The starting design was an antibody Fv directed against a phage-associated protein of the BcepMu gp16 family. All structures and binding outcomes described here were computed, and none was measured in an assay.

Target sequence: MPNSTINEQARREAREALERKGQTAKDFAEKHQLNPSTVYAVLSGQSQCRRGEAHRAAVLLGIKDGVIAQ

Starting design: VH: QVQLVQSGAEVKKPGASVKVSCKAFGYTFTGYYMHWVRQAPGQGLEWVGWIPADDGDTNYAQKFQGRVTMTRDTSISTAYMELSRLRSDDTAVYYCARDLIHSLLRKRMAYWGQGTMVTVSS VL: DIQMTQSPSSVSASVGDRVTIACRASQSGDLRVNWYQQRPGKAPQLLIYANSFLVSGVPSRFSGSGSGTDFTLTINSLQPEDFATYYCQQGSYNPLTFGGGTKLEIK

Residues are numbered sequentially along each chain, not by an antibody scheme. CDR-H3 formed the centre of the interface. VH Leu104 and Leu105 lay against the target's helices and made backbone hydrogen bonds to its Leu60 and Leu61, while VH Arg106 reached target Gly62 and Asp65. On one flank, the aspartates of CDR-H2 paired with target Lys21 and Lys31. Elsewhere, VL Arg32 formed a salt bridge with target Asp65, and VL Tyr93 met target Gln9 and Glu13. Each variant was made from the best design so far, called the working design, and compared with it.

## Variant 1: VL Tyr93 to Phe

Owing to the substitution of VL Tyr93 to Phe, the complex was predicted to weaken. In CDR-L3, the tyrosine had hydrogen-bonded to target Gln9 and Glu13 and rested against the latter. Phenylalanine, lacking the hydroxyl, only grazed Glu13. This polar stretch of helix apparently favored a hydrogen-bonding partner, and tyrosine was kept.

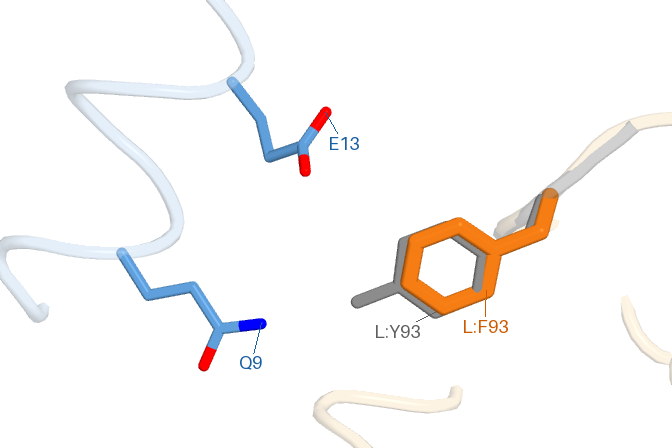
VL Tyr93 to Phe beside target Gln9 and Glu13, with the old side chain gray, the new one orange and target residues blue. The close-ups each come from a single predicted structure, whose polar contacts are dashed; the text goes by what most predictions agree on, which may be fewer bonds.

## Variant 2: VH Arg108 to Tyr

The predicted binding outcome for VH Arg108 to Tyr, relative to the working design, was a gain. This CDR-H3 arginine had made no lasting contact, and tyrosine merely brushed target Asp65. Meanwhile, VH Ile101 and Ser103 lost their packing against target Val59 and Leu60, and VL Asp30 came near the similarly charged target Glu13. These contacts did not explain the gain. Tyr108 was carried forward.

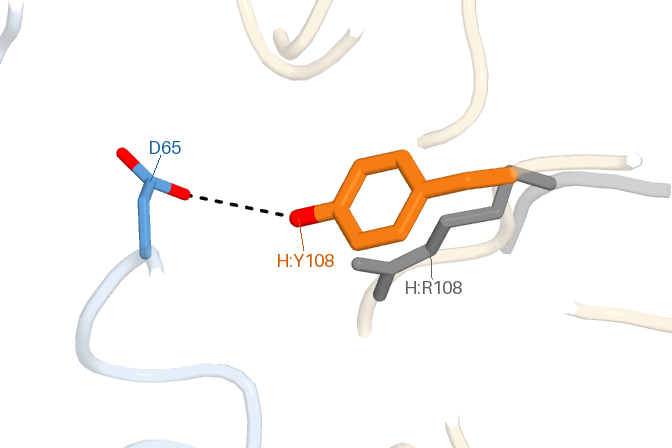
VH Arg108 to Tyr, shown with target Asp65.

## Variant 3: VL Asp30 to Tyr

Once VL Asp30 was changed to Tyr, the modelled interaction persisted at about the same strength. The substitution removed a negative charge in CDR-L1 from the vicinity of target Glu13. The new side chain lay against target Ile6 and Ala10 and hydrogen-bonded to the backbone of Ile63. These attractive-looking contacts brought no net advantage, so aspartate stayed.

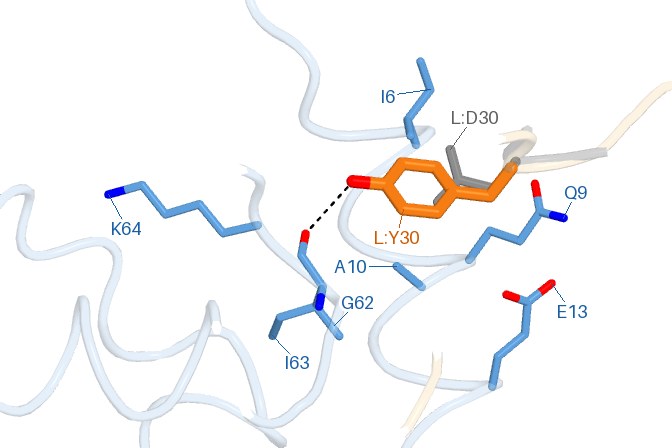
VL Asp30 to Tyr near target Ile6, Ala10, Glu13 and Ile63.

## Variant 4: VH Ser103 to Met

With VH Ser103 changed to Met, the complex was computed to weaken. The small CDR-H3 serine had skimmed target residues Val59 to Gly62, whereas methionine pressed against Val59 and Leu60. Contacts also appeared elsewhere, including a hydrogen bond from VH Tyr33 to target Lys21. The added contacts did not account for the loss, though a longer side chain may have strained the loop. Serine was retained.

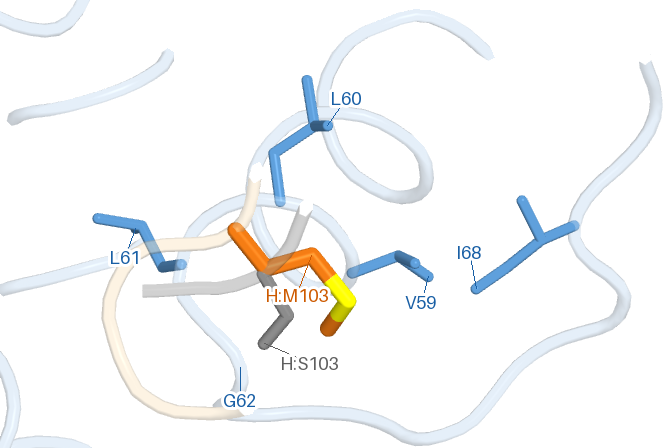
VH Ser103 to Met alongside target Val59, Leu60, Leu61 and Gly62.

## Variant 5: VL Phe53 to Met

For VL Phe53 to Met, the predicted outcome against the working design was a wash. The CDR-L2 ring had rested on target Asp65, while methionine made only glancing contact with Gly66. Aromatic packing against this target loop therefore seemed to contribute little. The working design kept phenylalanine.

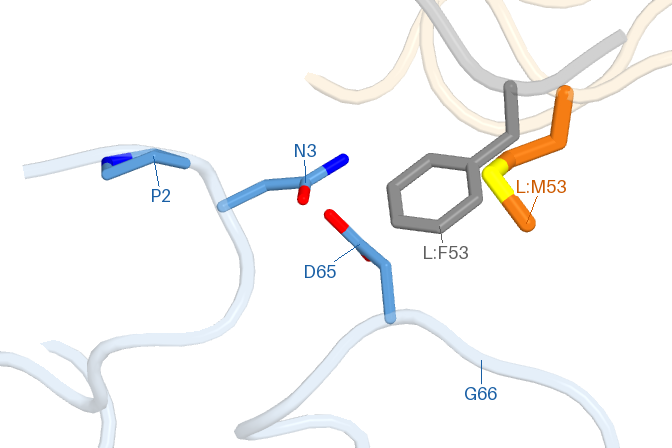
VL Phe53 to Met, with target Asp65 and Gly66 in view.

## Variant 6: VH Leu105 to Tyr

Once VH Leu105 became Tyr, the predicted interaction weakened sharply. This CDR-H3 leucine had fitted among target Glu13, Ala14, Leu61 and Gly62, with its backbone bonded to that of Leu61. With tyrosine, the binder could not be placed reliably. The site was probably too confined for a long, rigid side chain with a polar tip, and leucine remained.

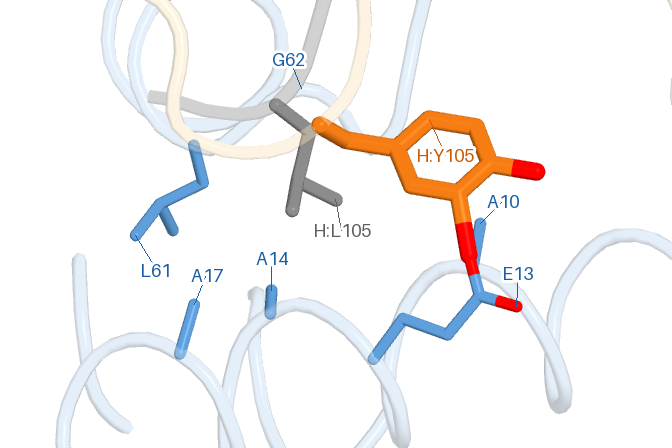
VH Leu105 to Tyr among target Glu13, Ala14, Leu61 and Gly62.

## Variant 7: VH Tyr32 to Trp

Owing to the change of VH Tyr32 to Trp, the modelled complex strengthened. The CDR-H1 tyrosine had hydrogen-bonded to target Gln70, yet tryptophan had no persistent target contact. Instead, VH Ile101 regained its packing against target Val59, and VL Tyr49 bonded to the backbone of target Gly66. The benefit may have been indirect, with the larger ring supporting neighboring binder loops. Trp32 joined the working design.

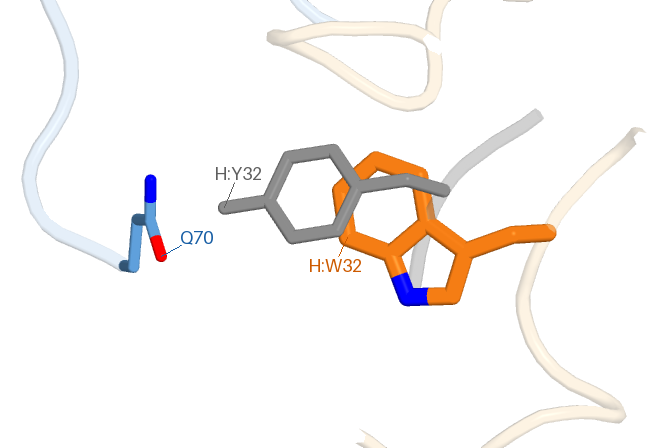
VH Tyr32 to Trp, shown with target Gln70.

## Variant 8: VH Leu104 to Tyr

The computed binding outcome for VH Leu104 to Tyr was a large loss against the working design. In CDR-H3, leucine had nestled among target Ala14, Ala17, Leu18, Lys21 and Leu61. Tyrosine kept most of these neighbors, reached Phe28, and hydrogen-bonded to Gln23 and the Ala17 backbone. Elsewhere, contacts with target Val59 and Gly66 disappeared as others formed. Burying a hydroxyl in this largely nonpolar pocket may have cost more than the new bonds repaid. Leucine was kept.

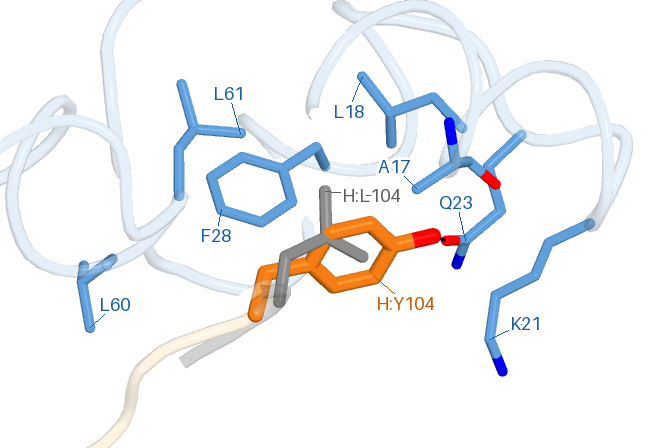
VH Leu104 to Tyr among target Ala17, Leu18, Lys21, Gln23, Phe28 and Leu61.

## Variant 9: VH Arg106 to Met

Once VH Arg106 was changed to Met, the interaction was predicted to weaken greatly. In the working design, this CDR-H3 arginine formed a salt bridge with target Glu13, lay against Gly62 and hydrogen-bonded to its backbone. Methionine offered neither a charge nor a side-chain donor, which plausibly explained why no dependable bound arrangement emerged. Arginine stayed.

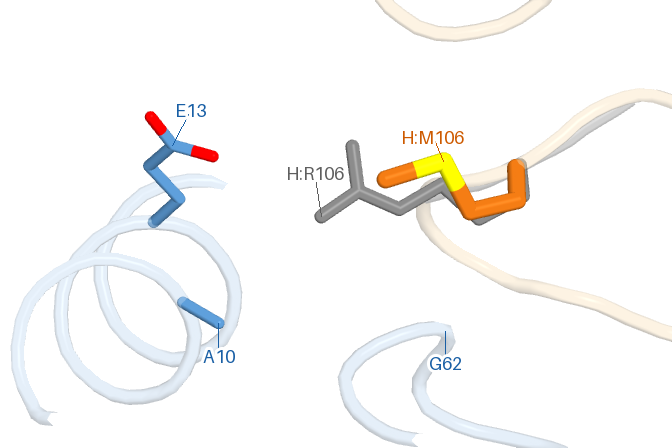
VH Arg106 to Met near target Ala10, Glu13 and Gly62.

## Variant 10: VH Ser103 to Trp

As a result of changing VH Ser103 to Trp, the complex was expected to be far weaker. Serine had sat lightly against target Val59 to Gly62, but with tryptophan the binder's position became uncertain. Together with the methionine result, this suggested that bulk was poorly tolerated at this point in CDR-H3. Serine again remained.

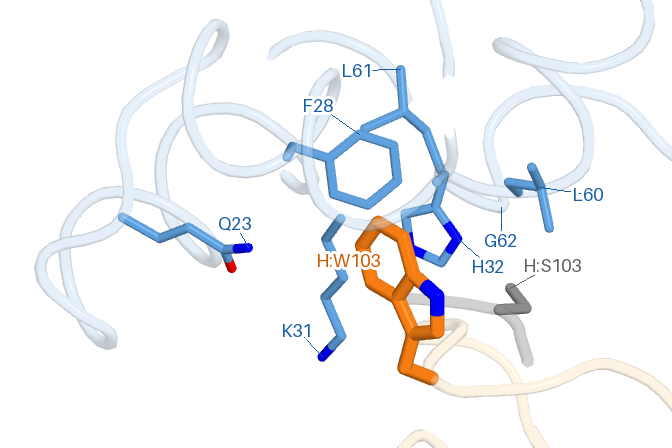
VH Ser103 to Trp, superimposed on the earlier design's pose, near target Phe28, His32, Leu60 and Leu61.

## Variant 11: VH His102 to Tyr

For VH His102 to Tyr, the predicted outcome relative to the working design was a gain. The CDR-H3 histidine had leaned only on target His32, whereas tyrosine also covered Phe28 and Leu60. VH Asp55 regained its salt bridge with target Lys21, although contacts with target Ala14, Val59 and Gly66 fell away. The larger, less polar ring probably suited this patch of aromatic and aliphatic side chains. Tyr102 was adopted.

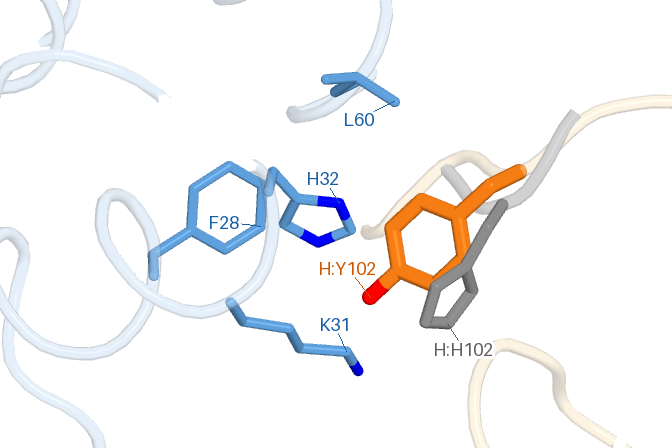
VH His102 to Tyr beside target Phe28, Lys31, His32 and Leu60.

## Variant 12: VL Tyr49 to Phe

Once VL Tyr49 became Phe, the computed interaction was essentially unaltered. This framework tyrosine only grazed target Val67, and phenylalanine made no consistent contact. The earlier hydrogen bond to target Gly66 had already gone, so removing the hydroxyl presumably cost little. The substitution was not carried forward.

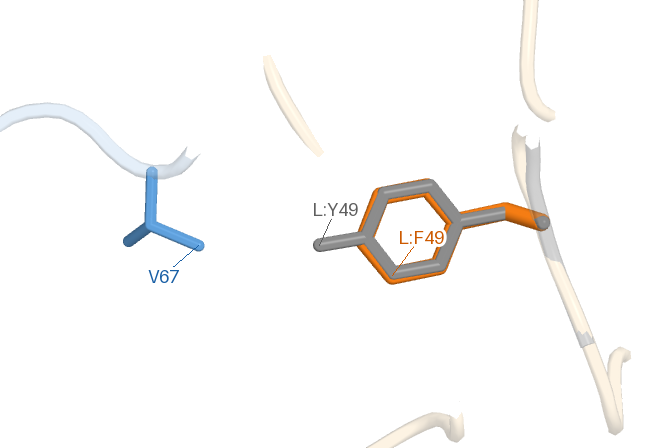
VL Tyr49 to Phe, shown with target Val67.

## Variant 13: VH Arg106 to Tyr

Owing to the substitution of VH Arg106 to Tyr, the predicted complex weakened severely. Tyrosine still lay against target Gly62, but lost arginine's hydrogen bond to that residue and its salt bridge with Glu13. The hydrogen bonds from VH Leu105 to target Leu61 and from VL Tyr93 to target Glu13 also vanished. As with methionine, a neutral side chain seemed unable to replace arginine's polar contacts, and arginine was retained.

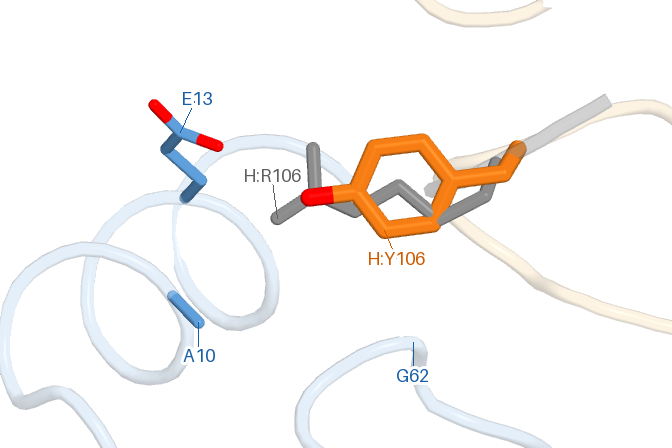
VH Arg106 to Tyr near target Ala10, Glu13 and Gly62.

## Variant 14: VH Tyr102 to Phe

The modelled binding outcome for VH Tyr102 to Phe, compared with the working design, was a wash. Phenylalanine covered target Phe28, His32 and Leu60 just as tyrosine had. This suggested that the ring did the work and the hydroxyl was dispensable, in contrast to VL Tyr93. Tyrosine stayed in place.

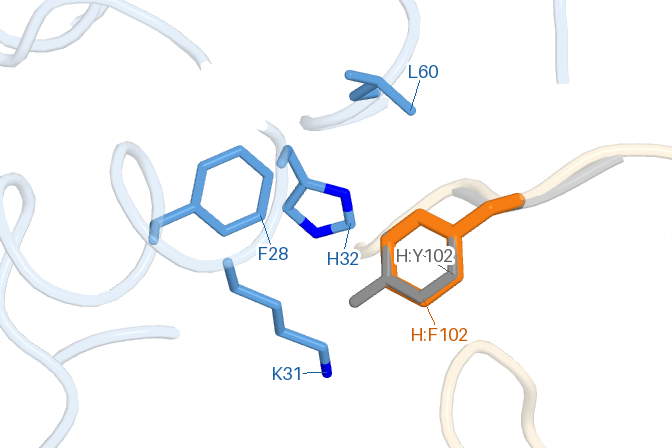
VH Tyr102 to Phe with target Phe28, Lys31, His32 and Leu60.

## Variant 15: VH Asp57 to Asn

Once VH Asp57 was changed to Asn, the predicted interaction remained much as before. This CDR-H2 aspartate had formed a salt bridge with target Lys21 at the start, but by now only brushed it, as did asparagine. With VH Asp55 already pairing with that lysine, the extra charge was probably unnecessary. The working design was left unchanged.

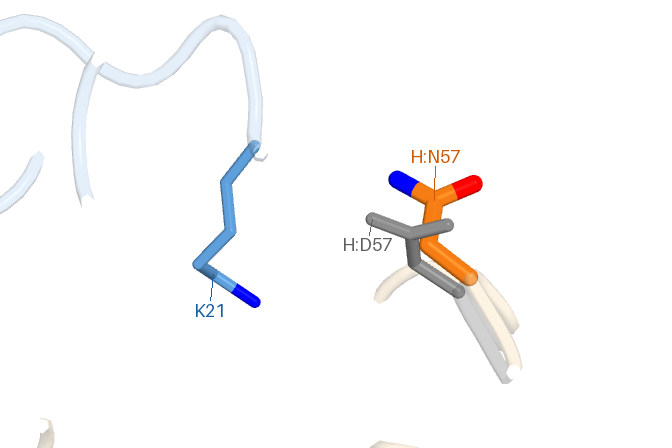
VH Asp57 to Asn beside target Lys21.

## Variant 16: VH Tyr102 to Leu

With VH Tyr102 changed to Leu, the complex was predicted to weaken. Leucine kept the contact with target Leu60 but lost those with Phe28 and His32. Hydrophobicity alone appeared insufficient, and spanning the patch seemed to require the broad ring shared by tyrosine and phenylalanine. Tyrosine was kept.

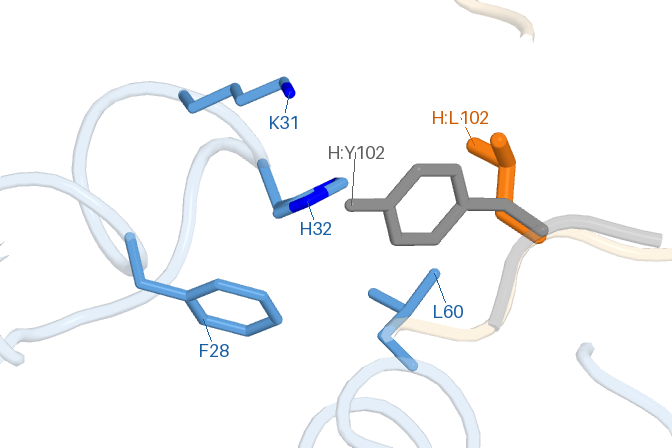
VH Tyr102 to Leu near target Phe28, Lys31, His32 and Leu60.

## Variant 17: VH Leu104 to Phe

For VH Leu104 to Phe, the computed outcome against the working design was about even. Phenylalanine preserved the contacts with target Ala17, Leu18, Phe28 and Leu61 and the backbone bond to Leu60, and also reached Lys21. VH Asp57 regained its salt bridge, but VH Tyr102 drew away from target Phe28 and VH Arg106 from target Gly62. Tolerance of this ring pointed to the hydroxyl as tyrosine's liability here, although that variant had been made before Tyr102 was adopted. Leucine remained.

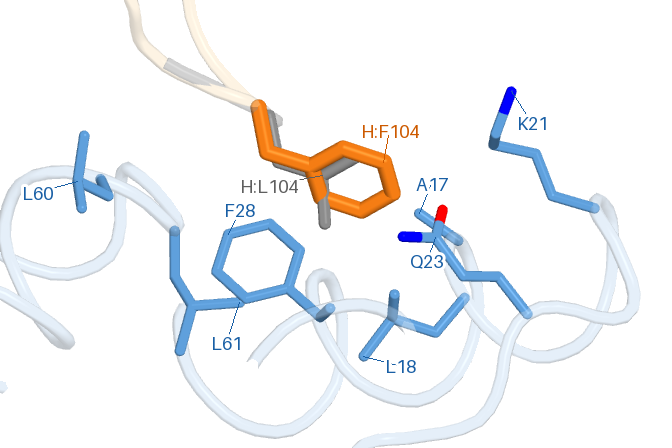
VH Leu104 to Phe among target Ala17, Leu18, Lys21, Phe28, Leu60 and Leu61.

## The final design and the target's preferences

The best design combined VH Arg108 to Tyr, VH Tyr32 to Trp and VH His102 to Tyr. It was predicted to bind far better than the starting design, and its interface was modelled with confidence.

Final design: VH: QVQLVQSGAEVKKPGASVKVSCKAFGYTFTGWYMHWVRQAPGQGLEWVGWIPADDGDTNYAQKFQGRVTMTRDTSISTAYMELSRLRSDDTAVYYCARDLIYSLLRKYMAYWGQGTMVTVSS VL: DIQMTQSPSSVSASVGDRVTIACRASQSGDLRVNWYQQRPGKAPQLLIYANSFLVSGVPSRFSGSGSGTDFTLTINSLQPEDFATYYCQQGSYNPLTFGGGTKLEIK

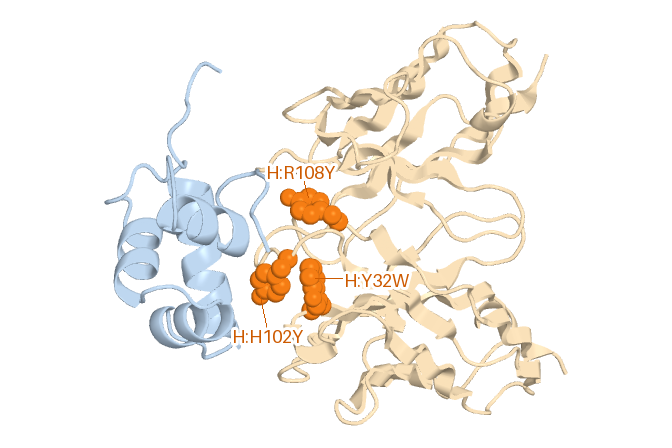
The whole final complex, with the target pale blue, the binder pale orange and side chains differing from the start as orange spheres.

The predictions favored an interface carried by CDR-H3. VH position 102 did best with tyrosine or phenylalanine across target Phe28, His32 and Leu60, and position 103 with the small serine. VH position 104 suited nonpolar leucine or phenylalanine, and 105 suited leucine, with their backbones bonded to target Leu60 and Leu61. At VH 106, arginine was preferred, linking target Glu13 and Gly62.

Around this core, the predictions favored the hydroxyl of VL Tyr93, along with VH Trp32 and Tyr108, whose benefits direct contacts did not explain. Salt bridges from VH Asp54, VH Asp55 and VL Arg32 were present but never tested by substitution, while VL positions 30, 49 and 53 and VH 57 tolerated the changes tried. The choices predicted to harm binding most, and so the ones to avoid, were tryptophan at VH 103, tyrosine at VH 104 or 105, and a neutral replacement for VH Arg106.